# Mutating a minibinder against an Aeromonas helix-turn-helix transcriptional regulator

Target, a helix-turn-helix transcriptional regulator from Aeromonas: METQANTSPRFIRMKEVCRKTGLAKSSIYDRVNAKTFPQPIRIGDRAVAFVESEVDAWMADIMAASRPQAPAEQTAQRIHKPAAWHGGVCDE

Starting minibinder: SPPPSRRDEREYTRLVNRLARRVDSGRFSRAEDQTLIWFILDFYDELEAEGIPVARAARRFRRLLRRIA

Predicted complex (target, then binder):
Amino acid sequence: METQANTSPRFIRMKEVCRKTGLAKSSIYDRVNAKTFPQPIRIGDRAVAFVESEVDAWMADIMAASRPQAPAEQTAQRIHKPAAWHGGVCDE
Amino acid sequence: SPPPSRRDEREYTRLVNRLARRVDSGRFSRAEDQTLIWFILDFYDELEAEGIPVARAARRFRRLLRRIA
């Protein structure tokens, strides 16, 4: 989580999340359902969006976990996920 | 593998069928399934904009929503 950003938050739609992460829609909704991906927000009666900074933070976590050349002790001390994605909230 | 439009049609139908199984088995709950409902609604709007017809599955989805209202 970044401290005070210099710009306004950005909401991005599922199509852009797919382009940004390289994941298929099915993968994203599976991960959201399993609470291992940022939870979407409702922006209208029929529309959901994701907060871009949260998707970016998730991607950074994936990159760190996927590259075991990082300092192993400090990486190992990064906790396995609690019940929810660790973007600063653990209460599902 | 199937073309992207057919894959999207299958995926939409799969989401609707997932909700149907949860409703029919008595395991549906608003707290657990609200996100699935949002995804189905959002995905439908995308498919409609791309001209990919999913009318049969969408009709089934609307009937499910009436049952859980």
């Amino acid at each position: 989580m970044e401290t005070q950003a210099n710009t306004s938050p950005r909401f991005i739609r599922m199509k852009e999340v797919c382009r940004k992460t390289g994941l298929a829609k099915s993968s994203i909704y599976d991960r959201v359902n399993a609470k291992t991906f940022p939870q979407p927000i409702r922006i209208g009666d029929r529309a959901v969006a994701f907060v871009e900074s949260e998707v970016d933070a998730w991607m950074a976590d994936i990159m760190a976990a996927s590259r075991p050349q990082a300092p192993a002790e400090q990486t190992a001390q990064r906790i396995h996920k609690p019940a929810a994605w660790h973007g600063g909230v653990c209460d599902e | 593998s199937p073309p992207p439009s057919r894959r999207d049609e299958r995926e939409y139908t799969r989401l609707v069928n997932r909700l149907a199984r949860r409703v029919d088995s008595g395991r549906f709950s608003r707290a657990e399934d609200q996100t699935l409902i949002w995804f189905i609604l959002d995905f439908y709007d995308e498919l409609e904009a791309e001209g990919i017809p999913v009318a049969r599955a969408a009709r089934r989805f609307r009937r499910l929503l009436r049952r859980i209202a």

All structures and changes in binding described here are computational predictions, unconfirmed by measurement.

## W38I

Trp38, in the binder's second helix, rests against Arg42 and Val48 in the target's strands. The W38I variant, set against the starting design, is predicted to be a much stronger binder.

Isoleucine keeps both partners and adds target Ala47, while binder Glu11 gains a hydrogen bond to target Ser26, although a few other contacts lapse. A compact, branched side chain may settle more easily against these strands. This candidate becomes the template, the design on which further mutations are made.

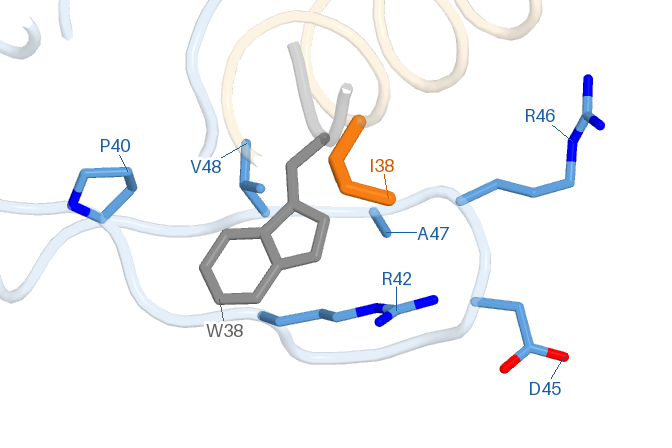
W38I, with the old side chain in gray, the new one in orange, and target residues, including Arg42, Ala47 and Val48, in blue. Throughout, dashed lines are the polar contacts of just the one model drawn; the discussion ignores those that don't recur across predictions.

## F39I

Consider F39I, which replaces a ring touching target Met14, Tyr29, Pro40 and Val48. Relative to the template, predicted affinity is raised.

Ile39 retains only Met14 and Val48, but binder Asp42 gains a hydrogen bond to the backbone of target Val48. The smaller hydrophobic residue may let the helix sit closer to that strand. The template now carries W38I and F39I.

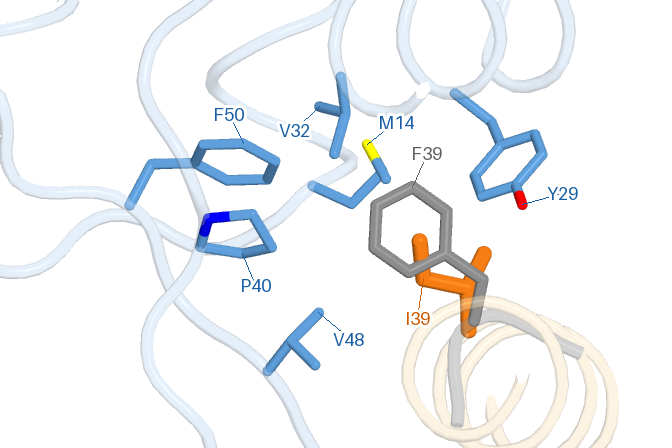
F39I beside target Met14, Tyr29, Pro40 and Val48.

## D42Y and F43I

Binder Asp42 forms a salt bridge with target Arg13, touches Ala47, and hydrogen-bonds to the backbones of Arg46 and Val48. Binder Phe43 leans on target Lys25. The double variant, modelled against the target, shows a large loss in predicted affinity.

No reliable placement emerges. Tyrosine lacks aspartate's charge and short reach, which plausibly breaks the polar network, but F43I may contribute too. The template stands.

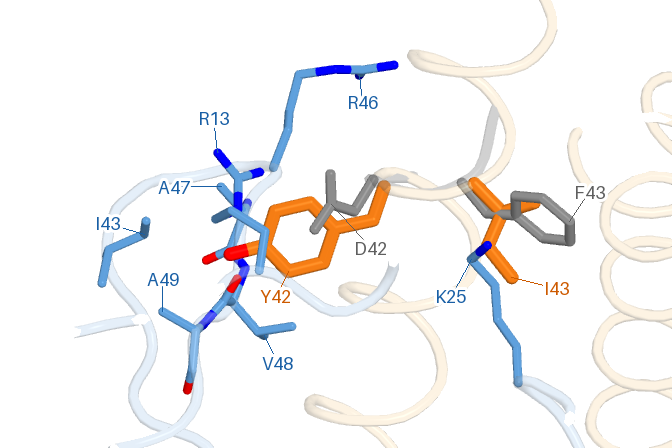
D42Y and F43I laid onto the earlier design's pose, near target Arg13, Lys25, Arg46 and Val48.

## I38W

In the template, Ile38 touches target Arg42, Arg46, Ala47 and Val48. Bearing the I38W reversion, the binder is predicted to bind much less strongly.

Tryptophan reaches only Arg42 and Val48. As in the first candidate, isoleucine seems to fit better in these surroundings, and it stays.

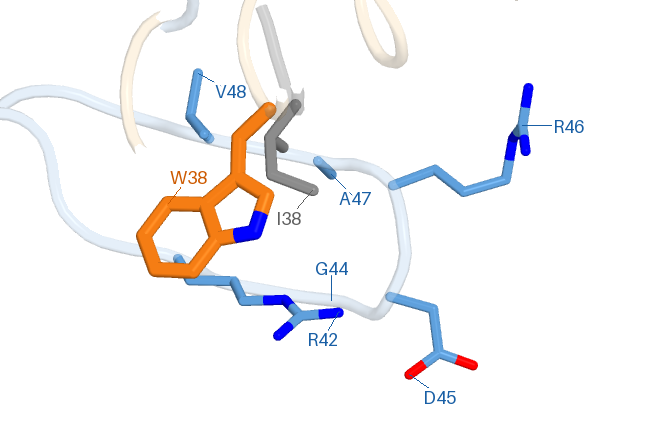
I38W beside target Arg42, Arg46, Ala47 and Val48.

## L41E

Binder Leu41 lies against Arg46 in a target loop. The L41E variant is predicted to be a far weaker binder than the template.

Glutamate keeps that contact and adds a salt bridge, but the backbone hydrogen bond between binder Asp42 and target Arg46 disappears. An exposed ion pair may be poor compensation, especially with the binder's acidic Asp45 already engaging that arginine. Leucine is retained.

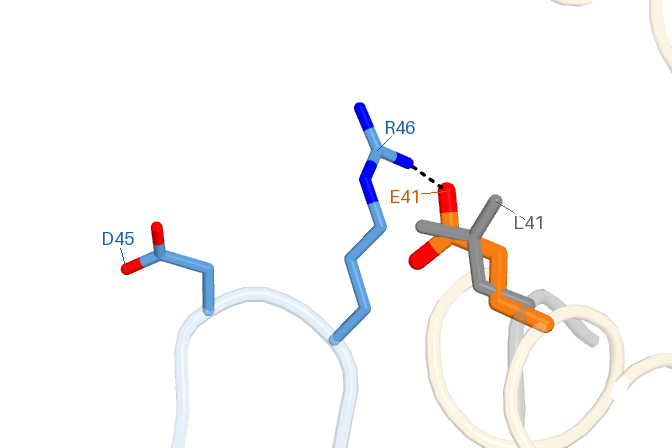
L41E near target Asp45 and Arg46.

## I38K

Consider I38K, which alters the isoleucine touching target Arg42, Arg46, Ala47 and Val48. Predicted affinity is sharply lowered relative to the template.

The complex cannot be modelled with confidence. Lysine would bring positive charge between two target arginines and weaken a hydrophobic contact, a likely double penalty. The mutation is dropped.

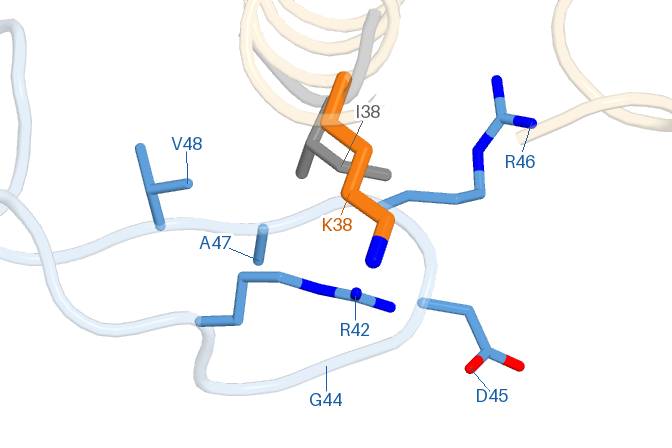
I38K laid onto the earlier design's pose, near target Arg42, Arg46, Ala47 and Val48.

## E11S and E50P

Glu11, in the binder's first helix, touches target Ala24 and hydrogen-bonds to both the side chain and backbone of Ser26. Glu50, in the second helix, pairs with target Lys15. This variant shows a large loss in computed affinity.

The binder shifts. Ser11 touches Ser26 without the hydrogen bonds, Pro50 has no stable partner, and binder Arg14 replaces Arg18 in pairing with target Asp30. Serine may be too short and proline may disturb the helix, but their effects cannot be separated. Neither is kept.

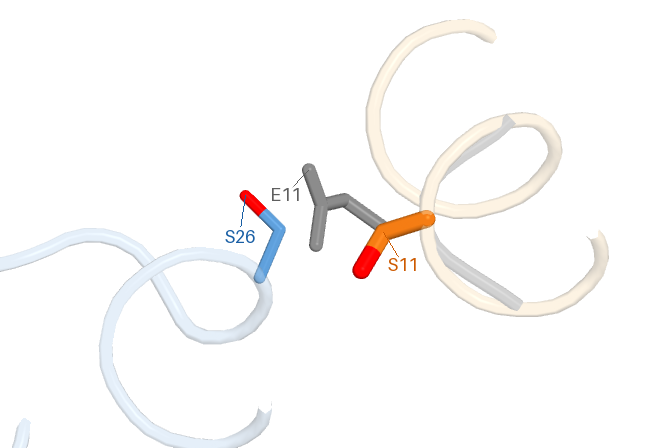
E11S beside target Ser26, with the old binder laid onto the new pose.

## E11R and I39L

Binder Glu11 hydrogen-bonds to target Ser26, and binder Ile39 meets target Met14 and Val48. Bearing E11R and I39L, the binder is expected to bind far less strongly than the template.

Its position on the target becomes uncertain. Arginine cannot accept hydrogen bonds as glutamate does, and it brings positive charge near target Lys25. Leucine's different branching could also matter. The template is unchanged.

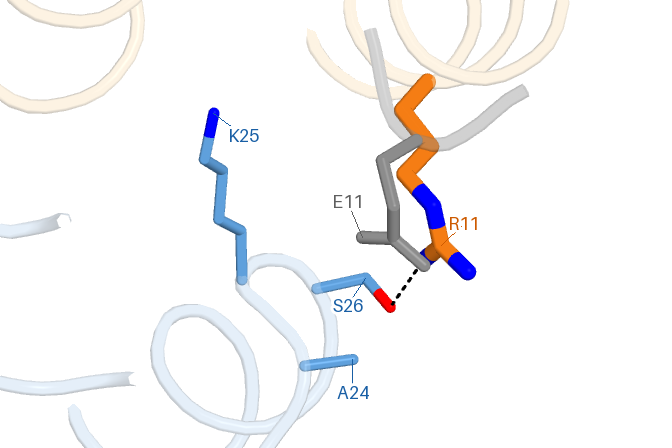
E11R near target Ala24, Lys25 and Ser26.

## L41I and D45E

Both binder residues engage target Arg46, Leu41 by side-chain contact and Asp45 by a salt bridge. The variant, set against the template, is predicted to be a much weaker binder.

No dependable arrangement is found. Both mutations preserve chemical character, so this site may be sensitive to shape and reach, though either one could be responsible. Both are discarded.

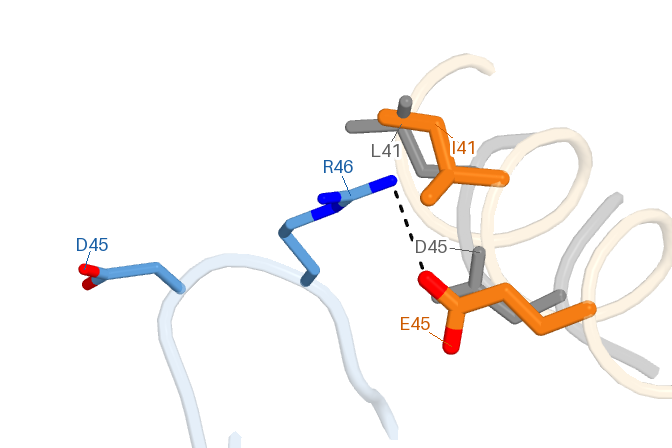
L41I and D45E near target Asp45 and Arg46.

## F43Y and E50G

Consider F43Y with E50G, where binder Phe43 touches target Lys25 and binder Glu50 pairs with target Lys15. Predicted affinity falls steeply relative to the template.

The model gives no trustworthy complex. Glycine removes a charge partner and may loosen the helix, while tyrosine adds only a hydroxyl, but this candidate alone cannot apportion the loss. The template stays.

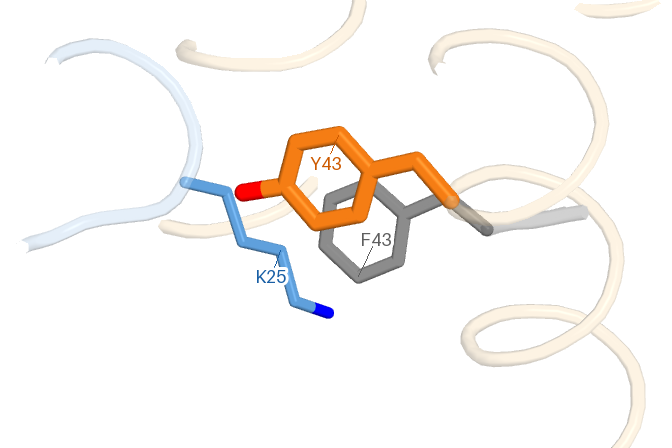
F43Y beside target Lys25.

## L15T and R18K

In the binder's first helix, Leu15 touches target Ser26, while Arg18 lies against target Tyr29 and forms a salt bridge with Asp30. The variant shows a large loss in predicted affinity.

Thr15 now touches Tyr29. Lys18 preserves the salt bridge and adds a hydrogen bond to the Ser26 backbone, and binder Leu36 gains target Val32 and Asn33. These contacts do not explain the loss, although threonine's weaker preference for helices might contribute. Neither mutation is carried forward.

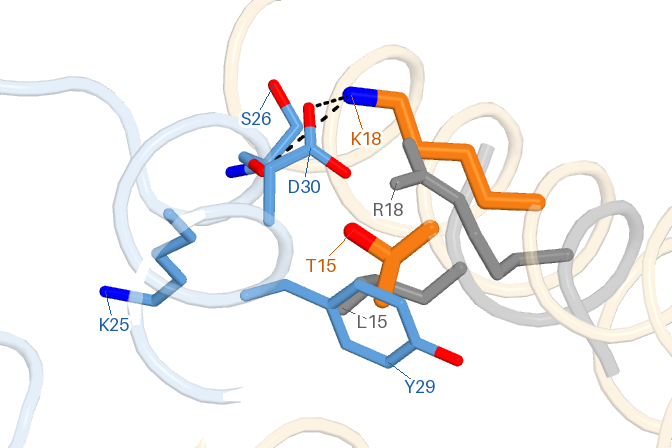
L15T and R18K near target Ser26, Tyr29 and Asp30.

## L36G and I38W

Binder Leu36 rests on target Tyr29, and binder Ile38 touches target Arg42, Arg46, Ala47 and Val48. Bearing L36G and I38W, the binder is predicted to bind more strongly than the template.

Gly36 only grazes Tyr29 and Asn33, and Trp38 touches just Arg42. However, binder Leu15 and Ile39 both gain contact with Tyr29, and binder Arg18 sits closer against target Asp30. Removing leucine may make room around the tyrosine.

I38W alone was strongly unfavorable on this same template, so L36G makes the difference when Trp38 is present. Its effect alongside Ile38 is untested. This candidate becomes the template, differing from the start by L36G and F39I.

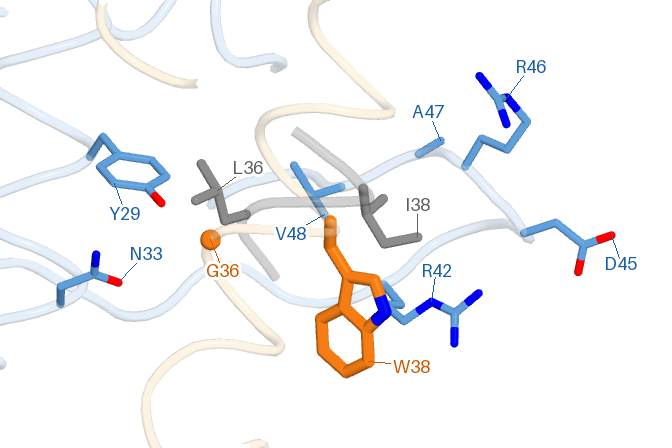
L36G and I38W near target Tyr29, Asn33, Arg42 and Val48.

## A69Q

Ala69, at the binder's C-terminus, makes no lasting contact with the target. The A69Q variant is predicted to be about equivalent to the template.

Glutamine also finds no partner, which probably explains the indifference. Alanine remains.

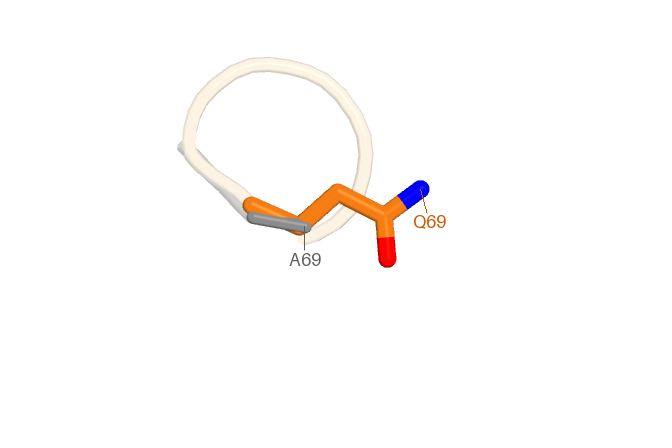
A69Q, with no target residue close enough to be drawn.

## E11Q and D42F

Consider E11Q with D42F. Binder Glu11 hydrogen-bonds to target Ser26, while binder Asp42 engages target Arg13 and the stretch from Arg46 to Val48. Predicted affinity is greatly lowered relative to the template.

No convincing docking results. Phenylalanine cannot supply the salt bridge or side-chain hydrogen bond, and glutamine removes another negative charge. This echoes the earlier aromatic at position 42, but again a second mutation clouds the attribution. The template holds.

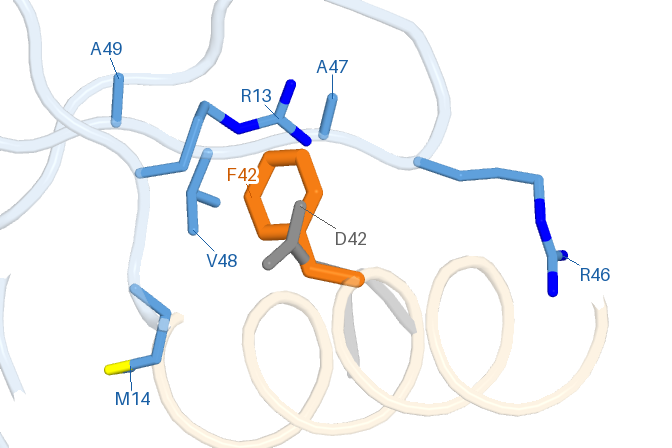
D42F laid onto the earlier design's pose, near target Arg13, Arg46, Ala47 and Val48.

## F43Y

The ring of binder Phe43 lies against target Lys25. Variant F43Y, modelled against the target, shows essentially no change in predicted affinity.

Tyrosine keeps the contact, so the hydroxyl appears to be tolerated. This points toward E50G as the cause of the earlier paired loss, although the template has since changed. Phenylalanine stays.

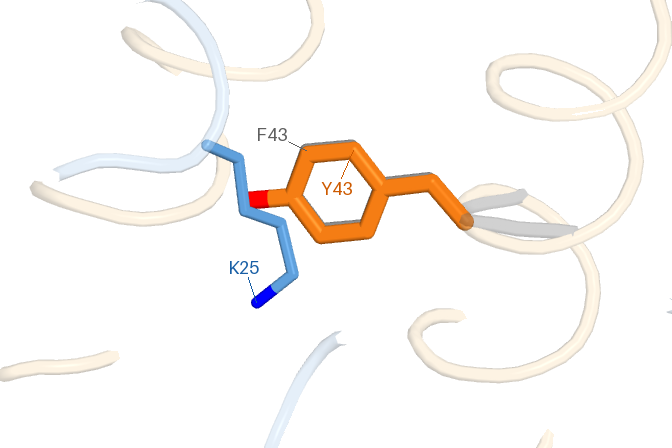
F43Y on its own, beside target Lys25.

## L15P

Binder Leu15 touches target Ser26 and Tyr29. Bearing L15P, the binder is expected to bind much less strongly than the template.

Proline retains only Tyr29, and binder Glu11 loses both hydrogen bonds to Ser26. Proline lacks the amide hydrogen that would bond to the preceding helical turn, so it probably distorts the segment presenting Glu11. The mutation is not kept.

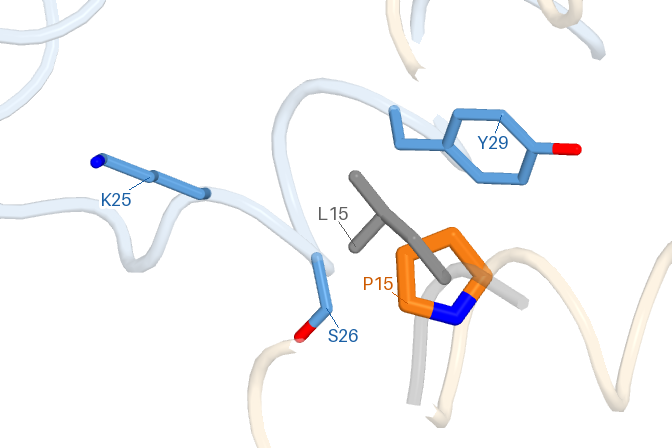
L15P near target Lys25, Ser26 and Tyr29.

## E32Q

Glu32, in the binder's second helix, only brushes target Asn33. The E32Q variant is predicted to bind about as well as the template.

Glutamine makes the same glancing contact, suggesting that charge matters little at this edge. The template keeps glutamate.

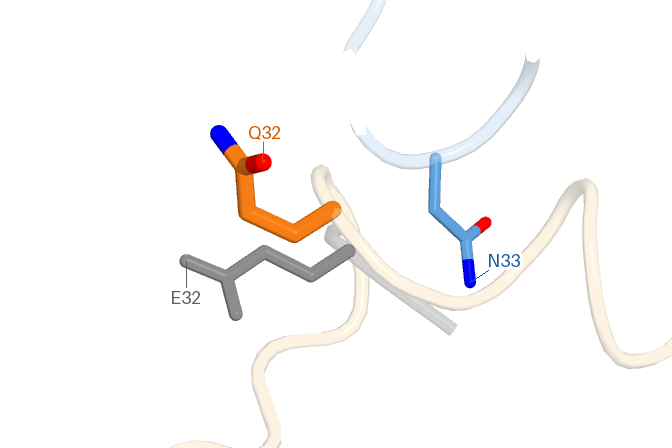
E32Q beside target Asn33.

## E46G

Consider E46G. Binder Glu46 touches target Lys15 and forms a salt bridge with Lys25. Relative to the template, predicted affinity is markedly lowered.

Glycine holds neither lysine. Losing an acid between two positive residues is a likely cause, perhaps compounded by a more flexible helix. Glutamate is retained.

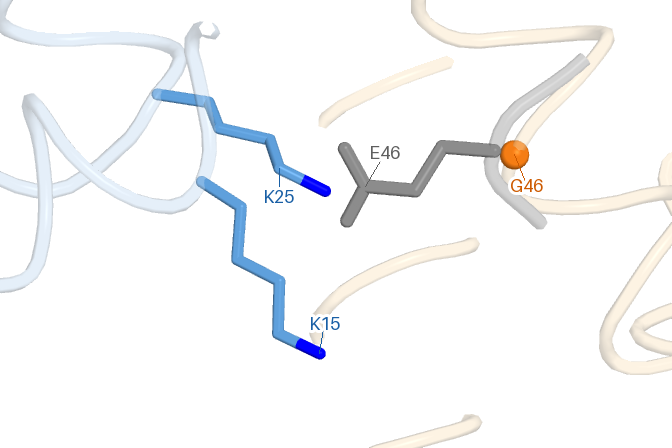
E46G near target Lys15 and Lys25.

## What this target wants from a binder

The best design overall comes from the L36G and I38W candidate. It differs from the start only by L36G and F39I, has a confidently modelled interface, and is predicted to bind much more strongly.

Final sequence: SPPPSRRDEREYTRLVNRLARRVDSGRFSRAEDQTGIWIILDFYDELEAEGIPVARAARRFRRLLRRIA

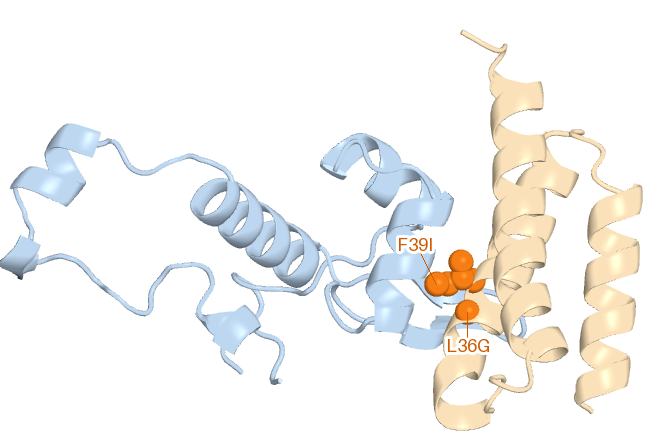
The final complex, with the target in pale blue, the binder in pale orange, and side chains that differ from the start as orange spheres.

The predictions favor acidic side chains along the binder's second helix, facing the target's basic residues: Asp42 for Arg13, Asp45 for Arg46, Glu46 for Lys25 and Glu50 for Lys15. Asp42 also bonds to the target backbone. Only Glu46 was tested alone, so the case for the others rests on contacts and paired mutations. The same caution applies in the first helix, where Glu11 hydrogen-bonds to target Ser26 and Arg18 pairs with target Asp30.

Among the hydrophobic positions, fit appears to matter more than bulk. The models favor isoleucine at binder position 39, against target Met14, Tyr29, Val32 and Pro40. They also favor keeping Leu15 against target Tyr29, Leu41 against target Arg46, and an aromatic ring at 43 against target Lys25. Binder position 38 depends on its neighbors: isoleucine is preferred while Leu36 is present, but tryptophan does well with Gly36.

The predictions argue against lysine at binder position 38, glutamate at 41, proline at 15 and glycine at 46, and less directly against aromatics at 42. Peripheral positions 32 and 69 tolerate glutamine with no predicted gain.